# Mutating a nanobody against a bacterial L7Ae-family protein

The target was a bacterial protein containing a ribosomal protein L7Ae/L30e/S12e/Gadd45 domain. The site took in a short strand, the helices on either side and a long loop near the C-terminus.

Target sequence: MDDIIRLAYKAGKLSIGRTQVMKSINRSKLIIMTYDFSSKEKFVKMFKKLGKSFLIIKKSKFQLGEVLNRDEVGIISINDENFFKLLKRRLEDDMVGCWAGSELSWDSKQ

Starting nanobody: QVQLQESGGGSVQAGGSLTLSCAASGYTLNPSGGGWFRQAPGKENEGVAAIDSYDGSITYADSVKGRFTISRDNAKDTVYLRMNSLKPEDTAIYYCASIESVYGAGLRRTYWGQGTQVTVSS

Modelled complex:
């Protein structure tokens, strides 16, 4: 998914950092936060209330910054439906895995 | 791909304590949820404890409230279940589960461990 993030950035379809993400929130299609984003719980609650889609990635702020050739980056937004669909399809391919047995439902909010 | 490795199971006397660990690797996303599930002989699987990694909310089965504590170390991708005041009826195979998801986008995958036996003697 790093390649899709870089392409969205080069196309001018990526907001970087909390200020840009909040300014572009009406255009946001997918918000991506790092696992170590310090305000993560606050922003998760807000995005749920705003009806926005989001995910938390395995990268640190430093690692996401490296993807974008910047210092630490804790939050970004993809602001384009086509880049969102590409990323979603890539994630569907990568998230394959379930052993035989029952499925566990922990929360109906998803 | 995603691998879940459980540890910490075993045999204890009633009133004893155990801590289960579930170490995970191979995720693309940080897990949005995780938890523990158990199956005793002749019973259906039941959820024991769950943690929503996005907002930190925790849920317990009524039968374990006040005795079990779930926690998560995000840096180690590890979920823990601290089990205190164990009873014979806690005897079961304990499975960890982990969830990758994109909230609000209808994309969710649940992964299961192989299970670890917990036996509580009278």

Every structure here was computed, and each gain, loss or lack of effect is an estimate rather than a measurement. Residues are numbered sequentially along each chain, without an antibody numbering scheme. Mutations were always in the nanobody, and each variant was compared with the template, the best design at that point.

Variant 1. G104S was predicted to be tolerated. This CDR3 position hydrogen-bonded to target Ser53 through its backbone, which serine could do as well as glycine. Neighbouring Tyr103 gained a backbone bond to the same target residue without evident benefit, and the template was unchanged.

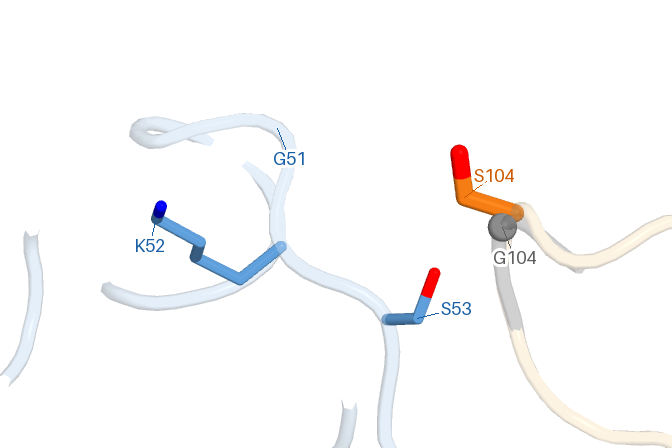
G104S beside target Gly51, Lys52 and Ser53, with the old side chain in gray, the new in orange and target residues in blue. Each close-up shows one of several predicted models, with close polar atoms joined by dashes; the text goes by what most predictions agree on, which may be fewer bonds.

Variant 2. V102I left predicted affinity about the same. Val102 in CDR3 rested on target Leu55, and the longer isoleucine also reached target Leu91. That extra hydrophobic contact may have been offset by nanobody Tyr111 leaving target Gly97. Valine stayed.

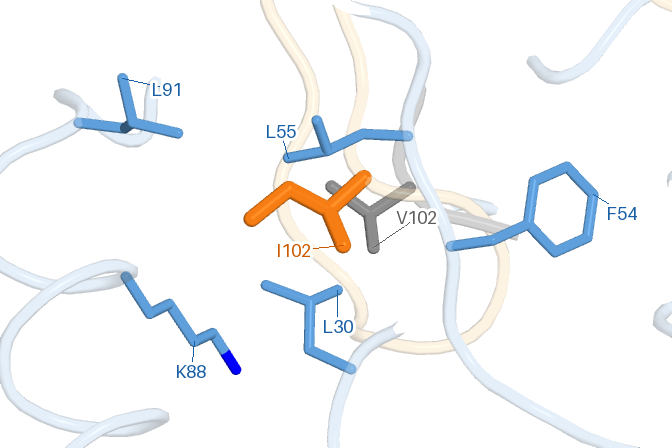
V102I with target Leu30, Phe54, Leu55, Lys88 and Leu91.

Variant 3. E100L was also predicted to be tolerated, and was not kept. Glu100 in CDR3 lay against target Met95. Leucine might seem a more natural partner for methionine, but it only grazed that residue, and nanobody Leu29 lost its own contact there.

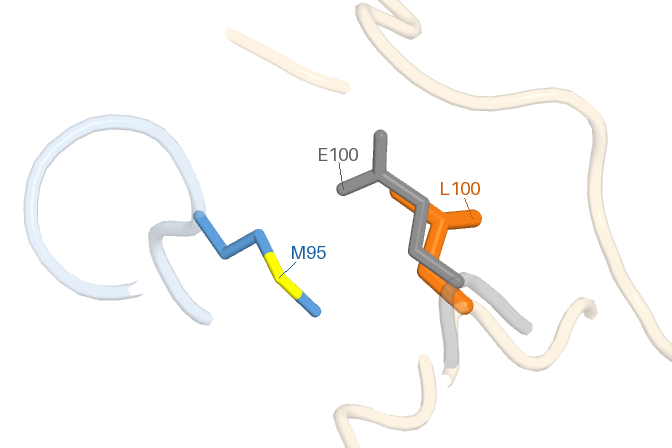
E100L next to target Met95.

Variant 4. N30I/I99V/E100T made no appreciable difference to predicted binding. In CDR1, Ile30 preserved the asparagine's packing and backbone bond with target Ile56 and added target Tyr35 and Lys58. In CDR3, Val99 newly met target Trp106, while Thr100 stayed on target Met95. However, nanobody Leu29 and Leu107 lost contact with target Met95 and Leu91, respectively. Gains and losses may have cancelled, and the template stood.

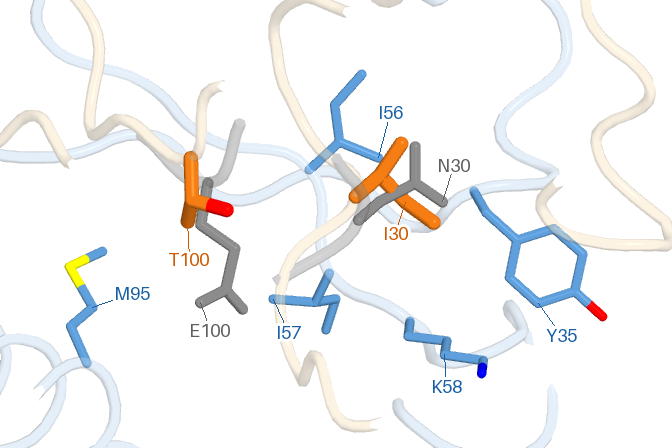
N30I and E100T with target Tyr35, Ile56, Ile57, Lys58 and Met95.

Variant 5. L107K was predicted to be severely damaging and was discarded. Leu107 in CDR3 had nestled against target Leu91, Glu92 and Met95, whereas the variant could not be placed reliably on the target. Burying a charge on this largely hydrophobic surface probably cost more than any attraction to Glu92 could repay.

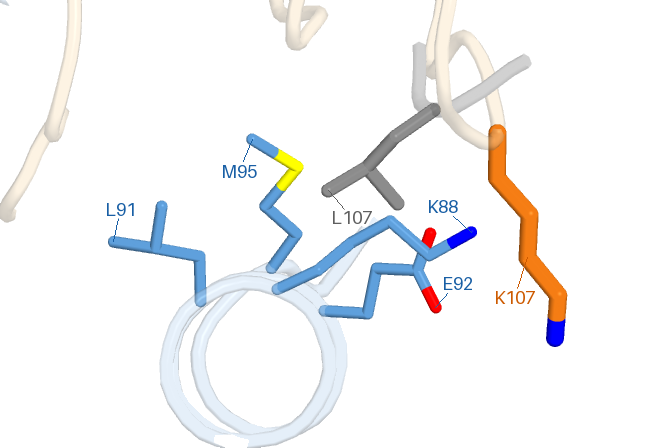
L107K with target Lys88, Leu91, Glu92 and Met95.

Variant 6. Y54W was a better predicted binder and became the template. Tyr54 in CDR2 had covered target Val44, Phe54 and Ile56. Tryptophan kept those contacts and extended to target Leu55, while nanobody Leu107 picked up target Lys88. The broader ring plausibly covered this hydrophobic patch more fully.

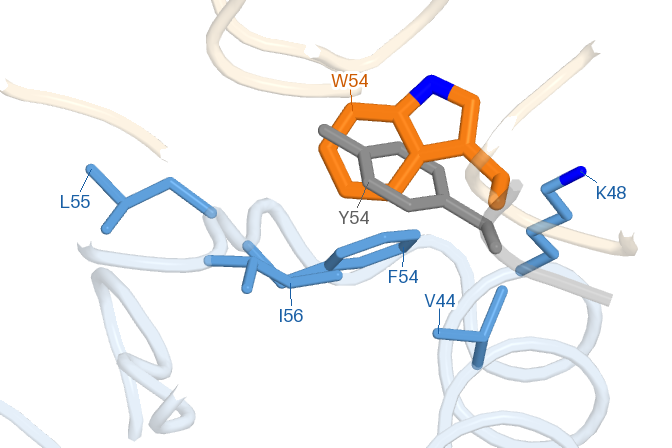
Y54W with target Val44, Lys48, Phe54, Leu55 and Ile56.

Variant 7. With G104S/L107Y/T110Y, all in CDR3, predicted affinity decreased sharply. In the template, Gly104 bonded to target Ser53, Leu107 contacted target Lys88 and Thr110 brushed target Gly97. The variant had no dependable binding pose and was dropped. Since G104S alone had been tolerated earlier, the bulky tyrosines were likelier causes, although neither was tested separately.

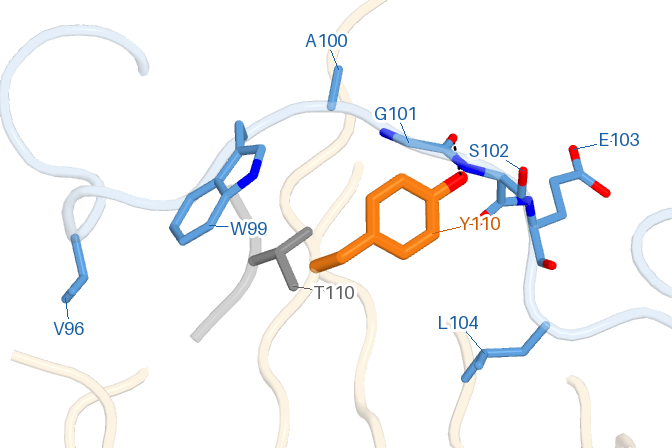
T110Y near target Val96 and the loop from Trp99 to Leu104.

Variant 8. Y103L gave a much poorer predicted binder and was set aside. Tyr103 in CDR3 had lain against target Lys48 and Phe54, pairing its backbone with that of Phe54. With leucine, no convincing pose emerged. Leucine has the same backbone groups, so the aromatic side chain was probably needed to seat this part of the loop.

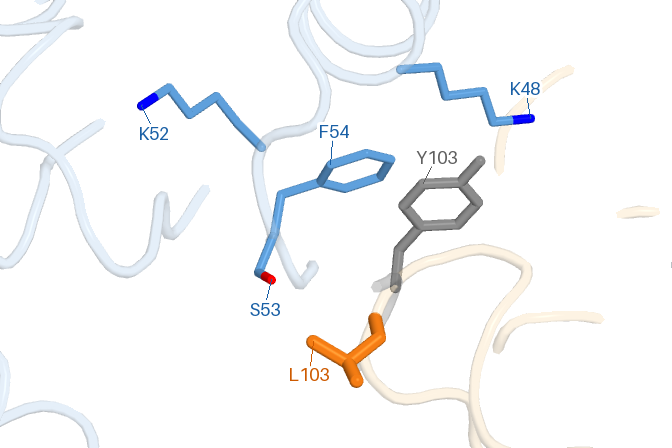
Y103L overlaid on the template's pose, with target Lys48, Lys52, Ser53 and Phe54.

Variant 9. S53L increased predicted affinity substantially and was carried forward. Neither serine nor leucine at this CDR2 position touched the target consistently, so the contacts did not explain the gain. Leucine might have steadied the loop that presents nanobody Trp54, but that is conjecture.

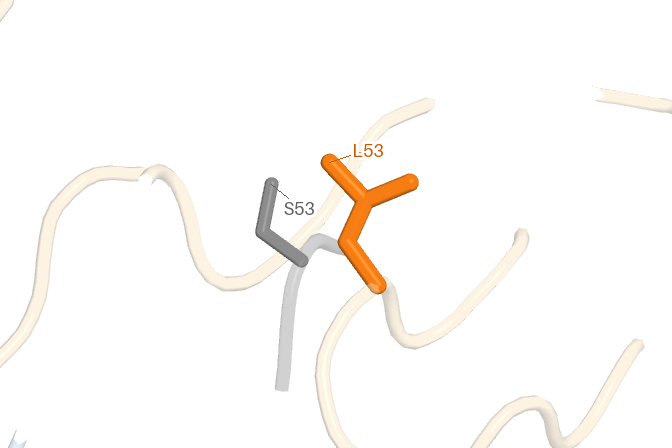
S53L, with no target residue near enough to be drawn.

Variant 10. L29I/E100V/R109K was predicted to be strongly damaging, and the template was retained. In CDR1, Ile29 kept the leucine's contact with target Leu55 and added target Leu91. In CDR3, however, Val100 and Lys109 only skimmed target Met95, which glutamate and arginine had both pressed against. The pose shifted, pulling nanobody Trp54 off target Leu55 and Leu107 off target Leu91. New hydrogen bonds to target Lys58 and Ser53 apparently could not compensate, though no single mutation could be blamed.

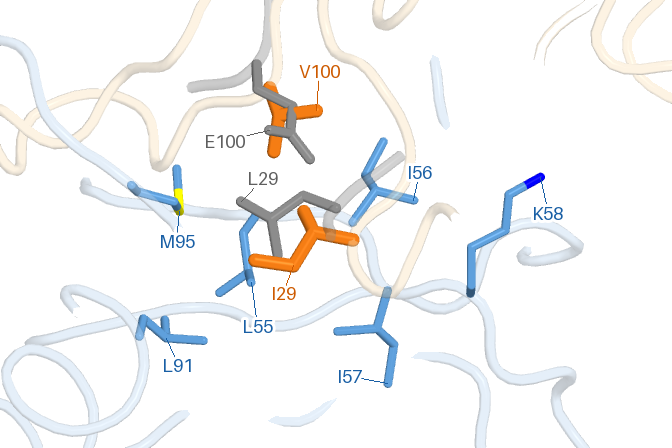
L29I and E100V with target Leu55 to Lys58, Leu91 and Met95.

Variant 11. W54Y, restoring the original CDR2 residue, decreased predicted affinity. Tyrosine touched the same target residues as tryptophan (Val44, Phe54, Leu55 and Ile56) and even added a hydrogen bond to the Ile56 backbone. Tryptophan's advantage therefore seemed to lie in how much surface it covered more than in which residues it reached, and it stayed.

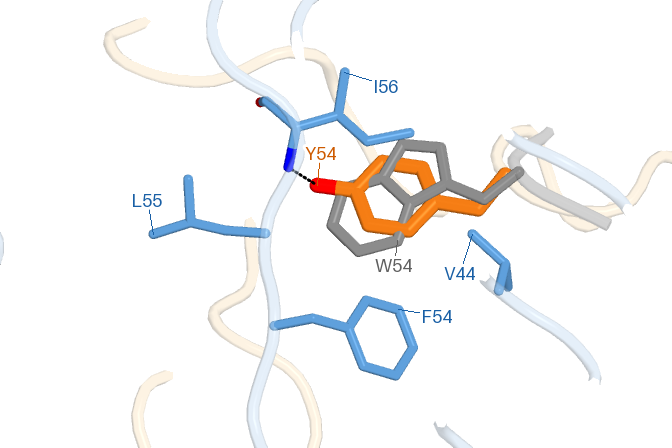
W54Y with target Val44, Phe54, Leu55 and Ile56.

Variant 12. Y27M/G34M/R109K was a far poorer predicted binder and was not adopted. In CDR1, positions 27 and 34 made only glancing contact with target Lys58 and Trp106, respectively, before and after. Lys109 stayed on target Met95 and added target Trp99, while nanobody Trp54 lost target Leu55. These modest changes did not account for so large a drop. Replacing a glycine with methionine may have strained the nanobody itself.

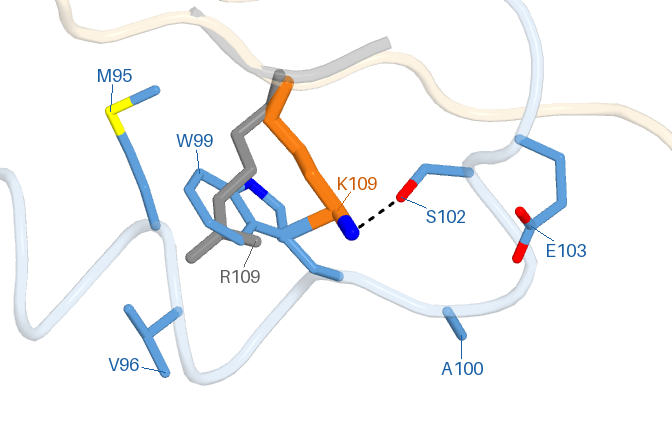
R109K with target Met95, Val96, Trp99, Ala100, Ser102 and Glu103.

Variant 13. N30Y was predicted to be tolerated but did not replace the template. Tyrosine kept the asparagine's packing and backbone bond with target Ile56 and also reached target Tyr35. As in variant 4, touching Tyr35 brought no evident reward.

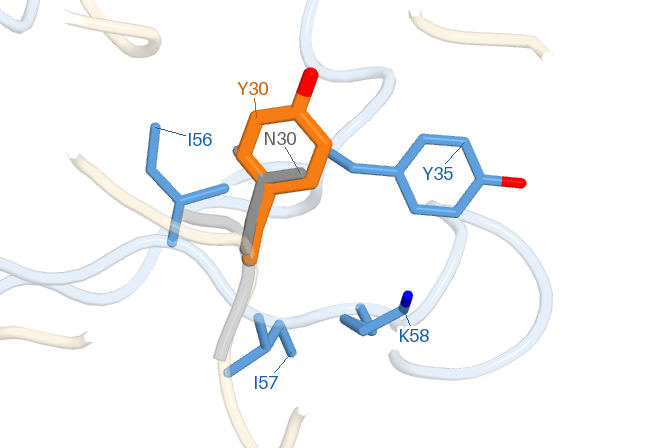
N30Y with target Tyr35, Ile56, Ile57 and Lys58.

Variant 14. N30Y/I99T/R109K was predicted to be advantageous and became the template. Tyr30 again added target Tyr35, and Lys109 replaced arginine on target Met95. Thr99 gave up the isoleucine's contact with target Trp106 and just grazed target Leu104. Elsewhere, nanobody Thr28 bonded to the backbone of target Asp94, Tyr103 bonded to target Ser53 and Tyr111 settled on target Gly97, though Trp54 lost target Leu55. N30Y alone had been neutral, so the gain presumably needed at least one of the CDR3 mutations. R109K, present in variants 10 and 12, was evidently not damaging in every setting.

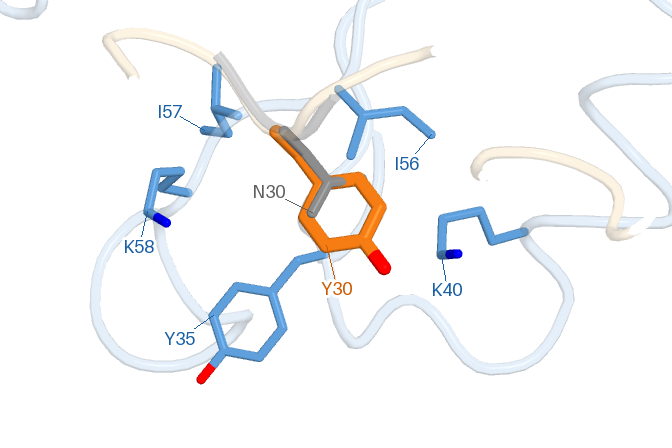
N30Y with target Tyr35, Lys40, Ile56, Ile57 and Lys58.

Variant 15. E100V lowered predicted affinity, so glutamate stayed. Valine still contacted target Met95, but CDR1 rearranged: Thr28 exchanged its bond to target Asp94 for one to target Lys58, which nanobody Tyr27 also met. That exchange may have been unfavorable. A simple need for charge seemed unlikely, since leucine and threonine had been tolerated here in earlier variants.

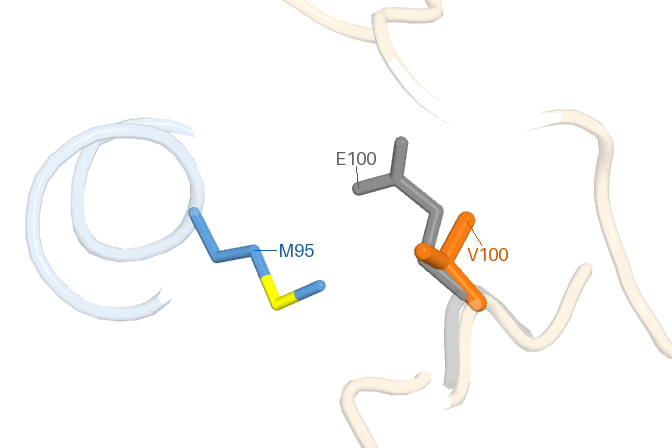
E100V beside target Met95.

Variant 16. L29I left predicted affinity essentially level and was not kept. Isoleucine held on to target Leu55 but traded target Leu91 for Met95. Nearby, nanobody Tyr30, Trp54 and Asp55 gained packing, while Tyr103 lost its bond to target Ser53. Either branched hydrophobic residue seemed to fit, suggesting that L29I alone had not caused the drop in variant 10.

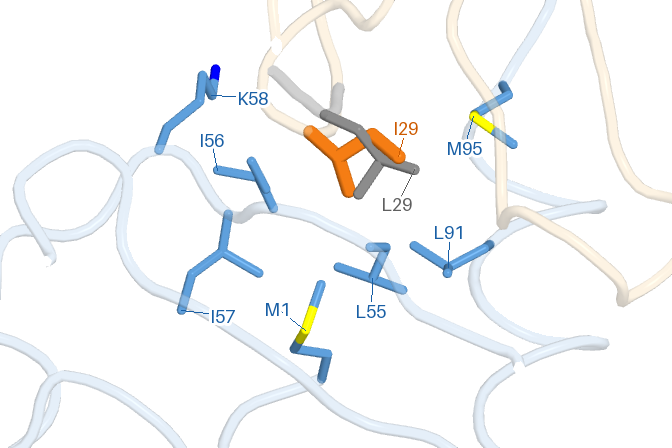
L29I with target Met1, Leu55 to Lys58, Leu91 and Met95.

The best design overall was variant 14, carrying N30Y/S53L/Y54W/I99T/R109K. It was a much better predicted binder than the starting nanobody, with a confidently modelled interface.

Final sequence: QVQLQESGGGSVQAGGSLTLSCAASGYTLYPSGGGWFRQAPGKENEGVAAIDLWDGSITYADSVKGRFTISRDNAKDTVYLRMNSLKPEDTAIYYCASTESVYGAGLRKTYWGQGTQVTVSS

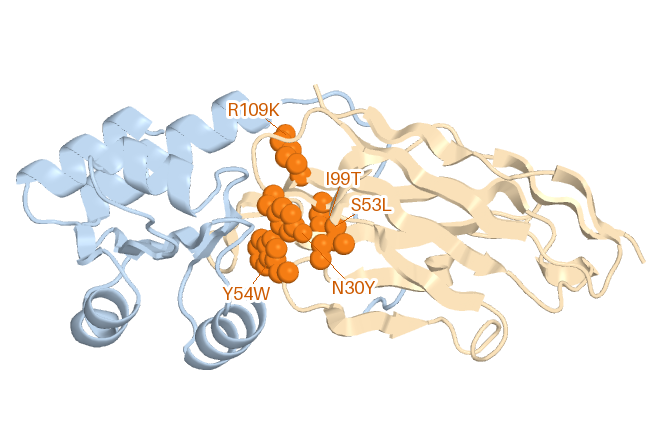
The whole final complex, with the target in pale blue, the nanobody in pale orange and side chains that differ from the start as orange spheres.

The predictions favored a binder that paired its backbone with the target strand, through nanobody positions 30, 103 and 104, and covered the hydrophobic surfaces alongside. They preferred tryptophan at 54 over target Val44, Phe54 and Ile56, tyrosine at 103 against target Lys48 and Phe54, and leucine at 107 on target Leu91 and Met95. Leucine at 53 was strongly favored despite making no steady contact. Nanobody positions 29 and 102 accepted similar branched hydrophobic residues, and position 30 was permissive. In the final model, nanobody Asp52 and Asp55 also formed salt bridges with target Lys48, and framework Phe37 and Trp112 met the target's C-terminal loop, though none of these was varied.

The predictions argued against lysine at 107, leucine at 103 and valine at 100, and less directly against tyrosines at 107 and 110 or methionines at 27 and 34. Extra contacts alone were a poor guide to predicted affinity.